# Fitting a nanobody to a Leuconostoc helix-turn-helix regulator

The nanobody covered a largely helical surface of a helix-turn-helix transcriptional regulator from Leuconostoc. One helix formed the middle of the site, offering leucine and threonine side chains and accessible backbone at a glycine. A short loop led from it to a pair of arginines, while residues near the C-terminus lined another edge.

Target sequence: MLDQTHYRQMTDEQLKQVTGGHQLPKNLLTLRTGAQLSRRALAEKLNVCTSTIARYEEGKRVPDVDLIIQMAALFNTTCDRMLK

Starting nanobody: EVQLVESGGGLVQPGGSLRLSCAASGFDFYFAHMSWVRQAPGKGLEWVATIYAVNDNTYYVDSVKGRFTISRDNAKKSLYLQMNSLRAEDTAVYYCARMWPTPDDDEVTLYPDHRGQGTLVTVSS

The two are predicted to dock like this:
Amino acid sequence: MLDQTHYRQMTDEQLKQVTGGHQLPKNLLTLRTGAQLSRRALAEKLNVCTSTIARYEEGKRVPDVDLIIQMAALFNTTCDRMLK
Amino acid sequence: EVQLVESGGGLVQPGGSLRLSCAASGFDFYFAHMSWVRQAPGKGLEWVATIYAVNDNTYYVDSVKGRFTISRDNAKKSLYLQMNSLRAEDTAVYYCARMWPTPDDDEVTLYPDHRGQGTLVTVSS
């Protein structure tokens, strides 16, 4: 059950700043949480640091192409869907 | 601007069915986790069901399992709740909610960052 103590609201401006190939941070966040993987669990599967996953999802670091391919396979999706 | 507009509520007898709809706009619906939550008269909010983005996995509160079905249509940017075998205790205002992950290294926790104005479902003899 949802707990109102965790309630938080993002502004529309924050959401609009995610565009095109710049969608990867949001799409990775969605794919990871949809698979019910914590950042730590995903980092373990990809053999990277947990902070690296956090930076990808915050848009502070861009994964290389090989890692994007690896993530697409992990989430049973395509690189195009992840980037779009 | 994120908008969520619920419809389909009404008065129905116990055992009846209703289908709720939620029209979404102002965000990328395909990549959004979505939920229905409800508020019975004089009570707090209760989570009803969630459908996850992309994989479409669904989860329900125990009291509605087998009776309610959450679904989504990404082309129409719409969320649905099919409610069958309705009971008096299902009487509530039903809200469509967009769910956003709380930042956390160790847990996956979602919170409703937007909800609509709700649609009233009354189940009465």

Numbering is sequential along each chain and follows no antibody scheme. All structures and binding changes described here were computed, not measured.

## Trial 1

The Y30R, D104E, D113R variant was predicted to bind far more weakly than the starting design. Binder Tyr30 had lain against target Arg81 and hydrogen-bonded to it, whereas Asp104 only grazed the target and Asp113 made no lasting contact. Facing one arginine with another may have caused repulsion, but the variant could not be placed reliably.

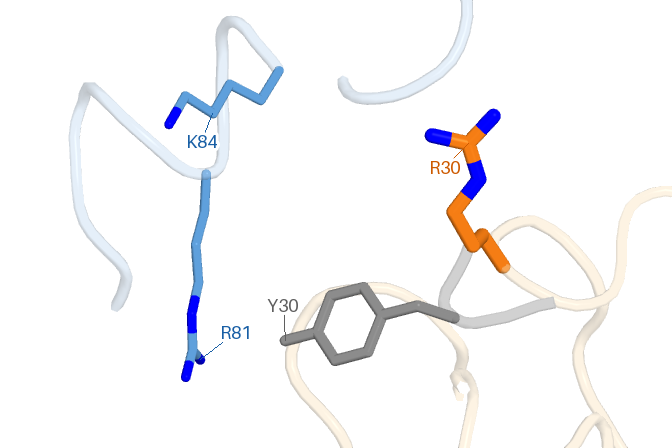
Y30R is shown by target Arg81 and Lys84, with the old side chain gray, the new one orange and target residues blue. Dashes in these pictures mark polar contacts in a single prediction; the text goes by what most predictions agree on, which may be fewer bonds.

## Trial 2

With Y52Q, P101Q and H114L in place, modelled binding was weaker. Binder Gln52 added a hydrogen bond to the backbone of target Gly34, but Gln101 lost proline's contact with target Leu29, and position 114 stayed off the interface. The nanobody shifted, and its Tyr30 and Phe31 lost packing against target Arg81 and Leu31, probably outweighing the new polar contacts.

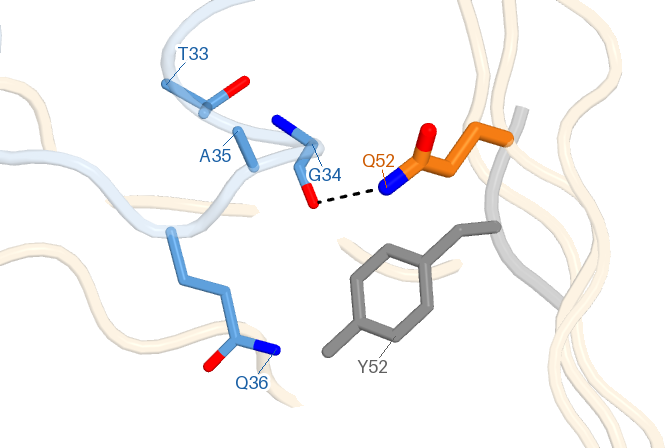
Y52Q is shown beside target Thr33 through Gln36.

## Trial 3

Introducing Y52T, D105N and P112S sharply lowered predicted binding and left no dependable pose. Binder Asp105 had made backbone hydrogen bonds with target Arg39 and Arg40, plus a salt bridge to Arg39. Removing its charge is a plausible cause, though so is losing the Tyr52 ring over target Gly34.

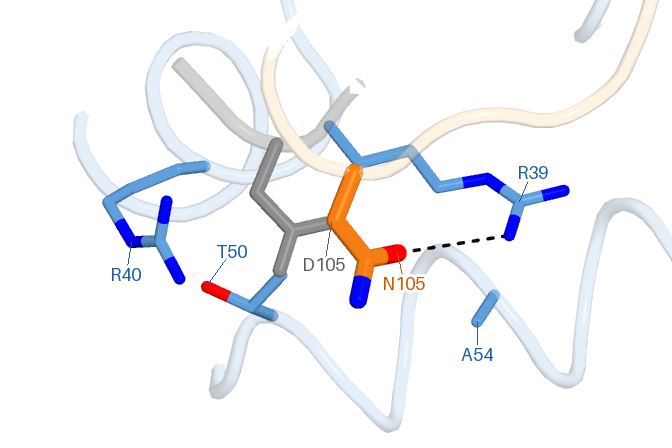
D105N is shown with target Arg39, Arg40 and Thr50.

## Trial 4

By the model's reckoning, the H33T, V108S, P112M variant was a far weaker binder. Binder His33 had hydrogen-bonded to target Thr33, and Val108 had nestled against target Thr33, Gln36 and Leu37. Smaller polar side chains might have undone both contacts, but no trustworthy complex emerged to check this.

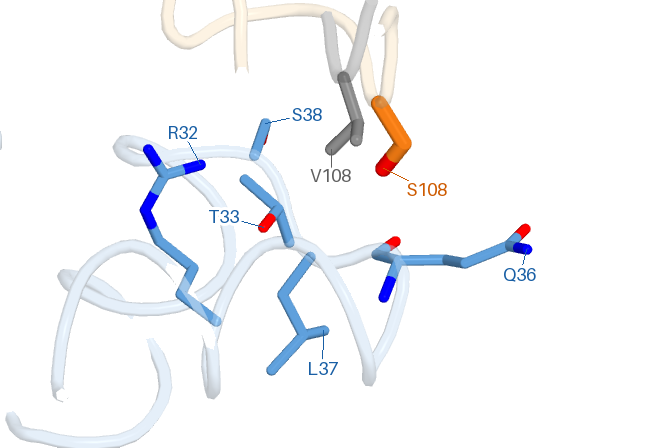
V108S is overlaid on the earlier pose, near target Thr33, Gln36 and Leu37.

## Trial 5

With V54N, E107Y and P112L, the nanobody was expected to bind less well. Its Asn54 still touched target Leu31 and gained a hydrogen bond to the Phe75 backbone, while the other two positions remained peripheral. The pose moved and binder Val108 lost target Leu37, perhaps costing more than the bond supplied.

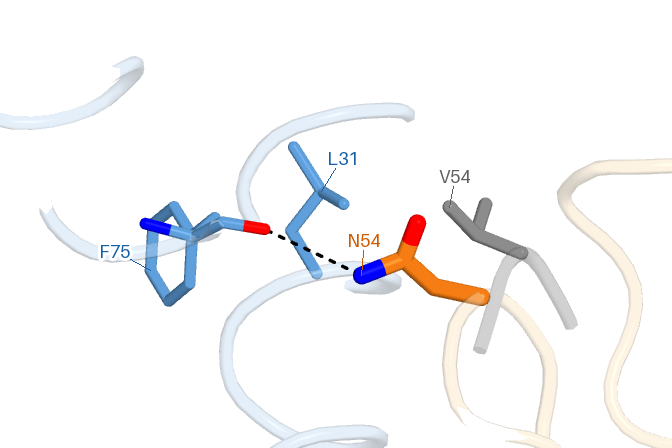
V54N is shown with target Leu31 and Phe75.

## Trial 6

Introducing H33F, Y52F and A53S greatly reduced computed binding, and the placement became uncertain. Phenylalanine cannot reproduce the side-chain hydrogen bond from binder His33 to target Thr33. That is a reasonable suspect, although the accompanying changes beside target Gly34 and Thr30 could have contributed.

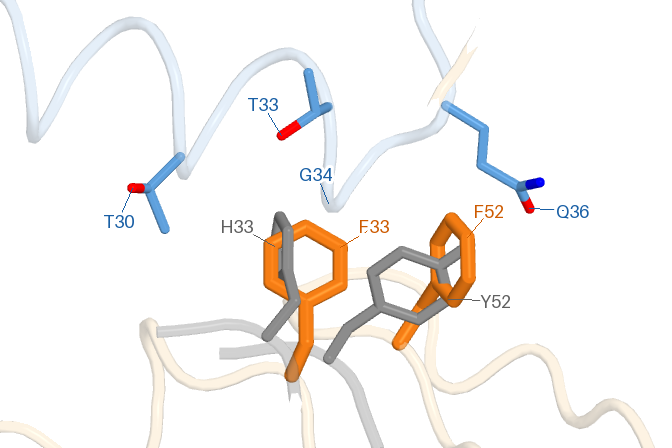
H33F and Y52F are shown with target Thr30, Thr33 and Gly34.

## Trial 7

The D56G, W100K, T102S variant was a much weaker binder in the model, with no convincing pose. Of the three original binder residues, only Trp100 had steadily touched the target, at Lys26 and Leu29. Lysine probably suited this spot poorly, replacing a broad ring with a positive charge near another lysine.

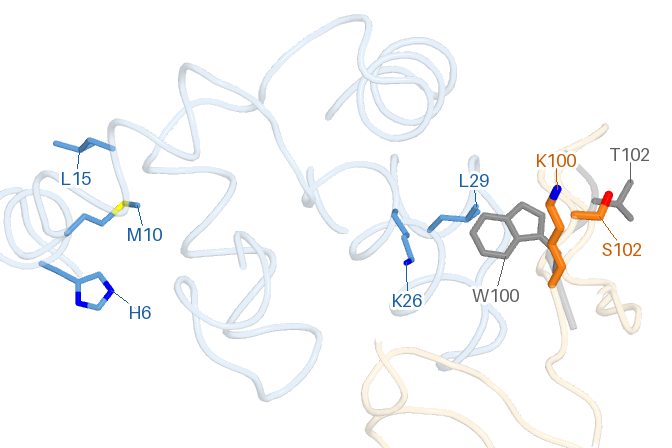
W100K and T102S are shown with target residues including Lys26 and Leu29.

## Trial 8

With V108L alone, predicted binding was far worse. The binder's compact, beta-branched valine had fitted against target Thr33, Gln36 and Leu37, where the helix runs into the loop. Leucine is also hydrophobic but reaches farther, suggesting a steric limit, though there was no reliable structure to show a clash.

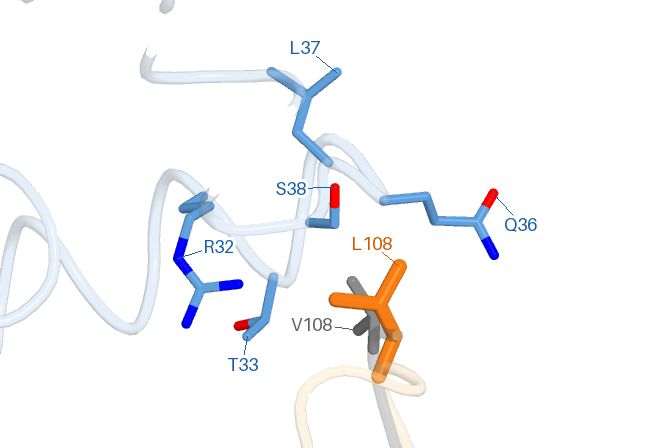
V108L is shown against target Thr33, Gln36 and Leu37.

## Trial 9

Introducing A53N, V54I and Y59N raised predicted binding, and this variant replaced the starting design as the current lead. Where alanine had only brushed target Thr30, binder Asn53 hydrogen-bonded to its backbone. In a shifted pose, Ile54 reached beyond target Leu31 to Gly34, Ala35 and Phe75. Closer engagement of the helix apparently outweighed the lost hydrogen bonds from binder Tyr59 to target Gln36 and binder Asn55 to target Gly34.

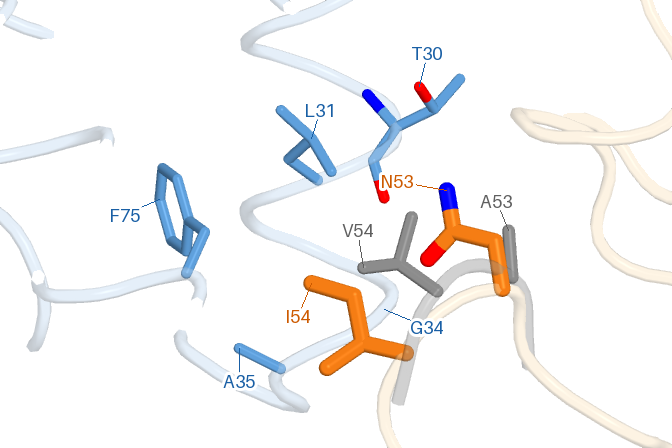
V54I and A53N are shown near target Thr30, Leu31 and Phe75, with the old binder laid onto the new pose.

## Trial 10

The model made the W100F variant a far weaker binder than the current lead. Binder Trp100 had spanned target Leu29 and Thr30, but phenylalanine reached only Leu29, and binder Asn53 lost its bond to the target backbone. Despite some new packing elsewhere, the larger indole seemed necessary.

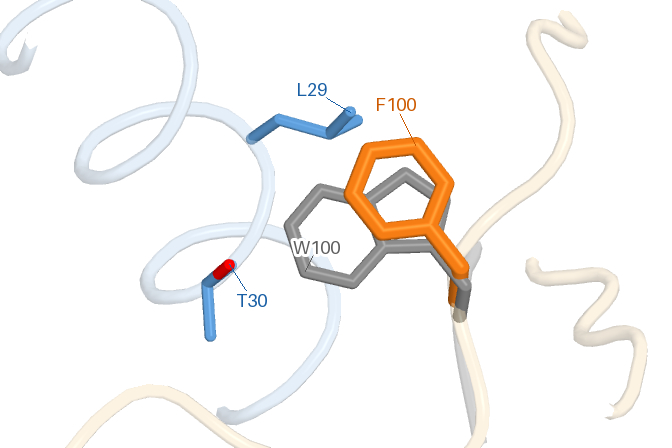
W100F is shown beside target Leu29 and Thr30.

## Trial 11

With Y30D, I54W and P103W in place, computed binding fell steeply. Binder Asp30 scarcely reached target Arg81, Trp54 traded target Leu31 for a bond to the Phe75 backbone, and Trp103 engaged target Arg39 and Glu58. The nanobody moved, and its Asp105 lost both the salt bridge and the backbone bond to Arg39. The added bulk may have displaced better contacts than it created.

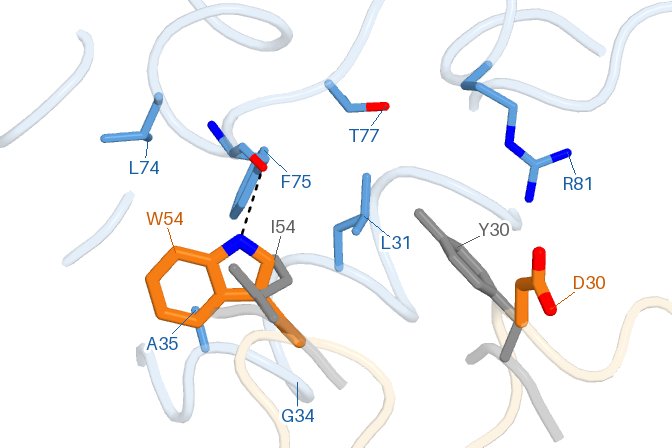
I54W and Y30D are shown with target Leu31, Phe75 and Arg81.

## Trial 12

Introducing I54T, N57S and V108I lowered modelled binding. Binder Thr54 only skimmed the patch that isoleucine had covered, Ser57 lacked asparagine's bond to the target Gly34 backbone, and binder His33 and Asn53 let go of the target Thr30 backbone. Ile108 kept valine's contacts, so the CDR2 changes seemed the likelier cause.

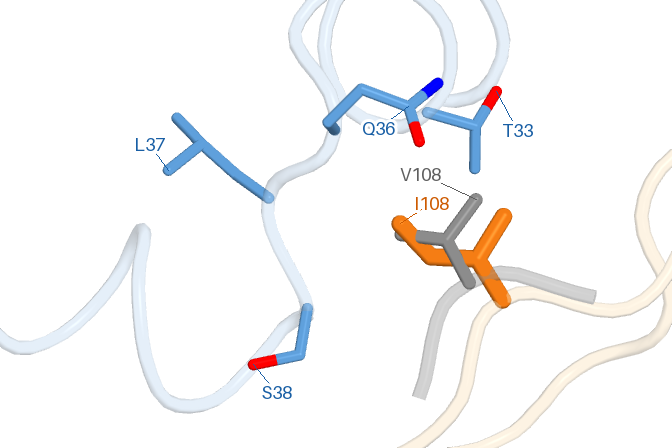
V108I is shown with target Thr33, Gln36 and Leu37.

## Trial 13

The Y52T, P103A, D106Q variant was predicted to be a much weaker binder. Its Thr52 stayed on target Gly34 and added a backbone hydrogen bond, while Ala103 remained marginal. Binder Gln106 reduced the salt bridge with target Arg40 to a hydrogen bond. The lost charge may have mattered, as may the lost aromatic ring or proline rigidity.

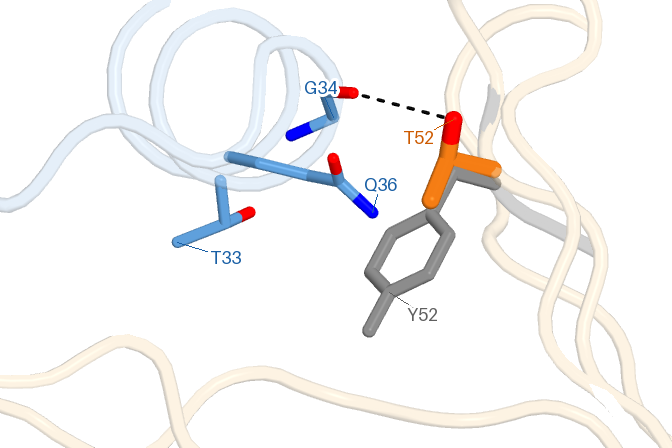
Y52T is shown near target Thr33, Gly34 and Gln36.

## Trial 14

With P103G, the nanobody was expected to bind worse. Proline and glycine both made only glancing contact with target Arg39, so the contacts did not explain the result. Glycine may have loosened the CDR3 loop that presents binder Asp105 and Asp106.

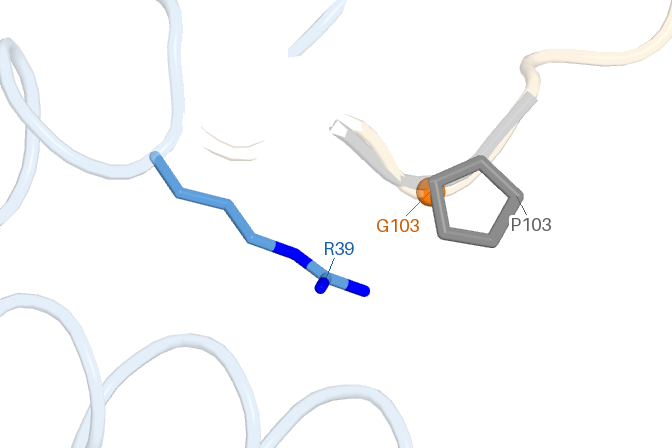
P103G is shown beside target Arg39.

## Trial 15

Introducing I54V improved predicted binding, and this return to valine became the current lead. Binder Val54 still covered target Leu31, Gly34, Ala35 and Phe75, while binder Asn53 and Asn55 gained hydrogen bonds to target Thr30 and Asn76, respectively. The smaller side chain perhaps let its neighbours settle closer.

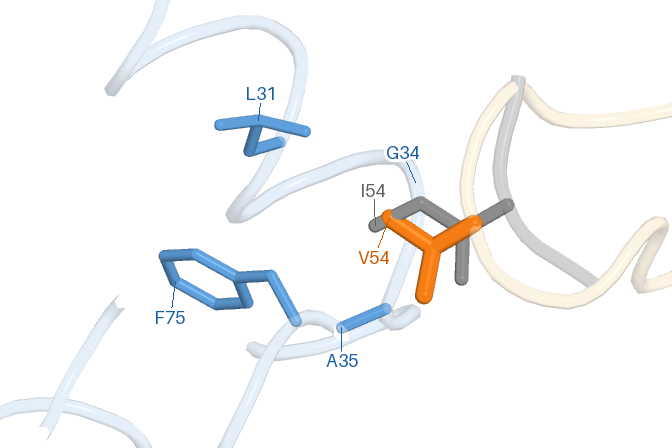
I54V is shown among target Leu31, Gly34, Ala35 and Phe75.

## Trial 16

By the model's reckoning, the N59Y variant bound about as well as the current lead, which was retained. Binder Tyr59 and Tyr52 gained packing against target Gln36, but hydrogen bonds from binder Asn53 and Asn57 were lost, as was the contact of Trp100 with target Lys26. These effects seemed to cancel.

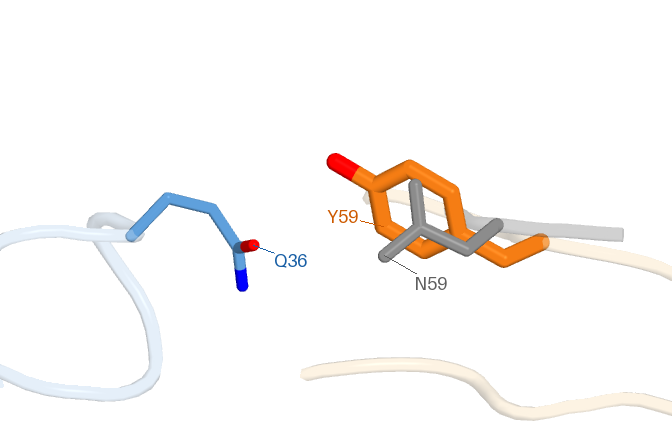
N59Y is shown next to target Gln36.

## Trial 17

With N57K in place, computed binding was essentially unchanged, and the change was not kept. Binder Lys57 made no lasting contact, giving up the bond to the target Gly34 backbone, and binder Trp100 lost target Leu29. That hydrogen bond appeared dispensable here.

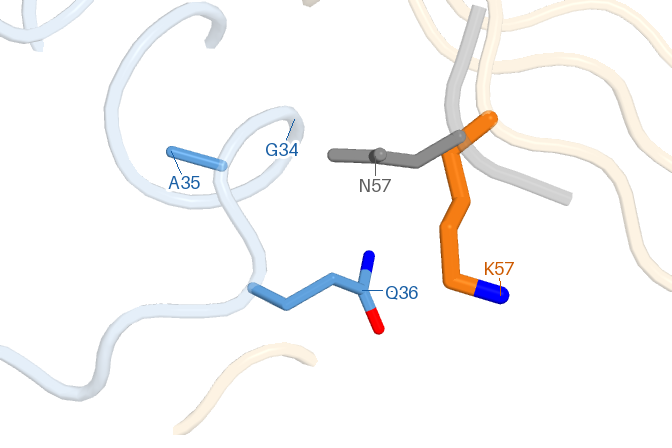
N57K is shown with target Gly34, Ala35 and Gln36.

## The final design and what the target favors

The best design came from trial 15: EVQLVESGGGLVQPGGSLRLSCAASGFDFYFAHMSWVRQAPGKGLEWVATIYNVNDNTNYVDSVKGRFTISRDNAKKSLYLQMNSLRAEDTAVYYCARMWPTPDDDEVTLYPDHRGQGTLVTVSS

It differed from the start only by A53N and Y59N, yet was predicted to bind far better, with moderate confidence in the modelled interface. Since restoring binder Tyr59 made little difference, Asn53 most likely supplied the gain.

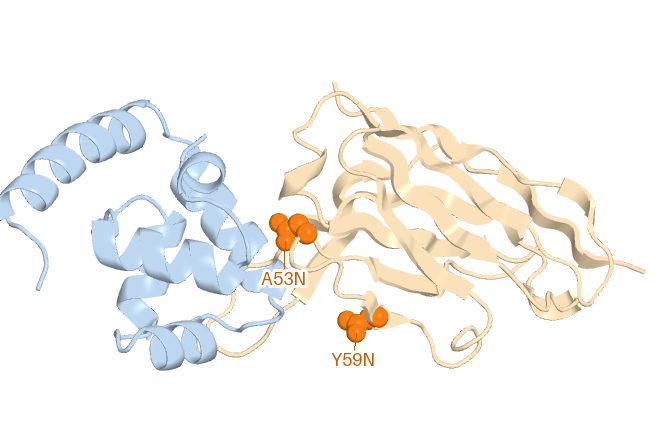
The final complex is shown with the target pale blue, the binder pale orange and the side chains that differ from the start as orange spheres.

Along the central helix, the predictions favor polar binder residues that can hydrogen-bond to target Thr30 and Thr33, here Asn53 and His33. Around them they favor tryptophan at binder position 100, over target Lys26, Leu29 and Thr30, and compact valines at 54 and 108, against target Leu31 and Leu37. On the weaker evidence of combined changes, they also favor keeping binder Tyr30 and Tyr52, and acidic Asp105 and Asp106 opposite target Arg39 and Arg40. Binder Phe31 contributed packing but was never varied.

Binder positions 57 and 59 showed some latitude. The predictions argue against shrinking Trp100, putting leucine at 108 or replacing Pro103 with glycine and, more tentatively, against polar or bulky residues at 54 or neutralizing the CDR3 aspartates that face the target's arginines.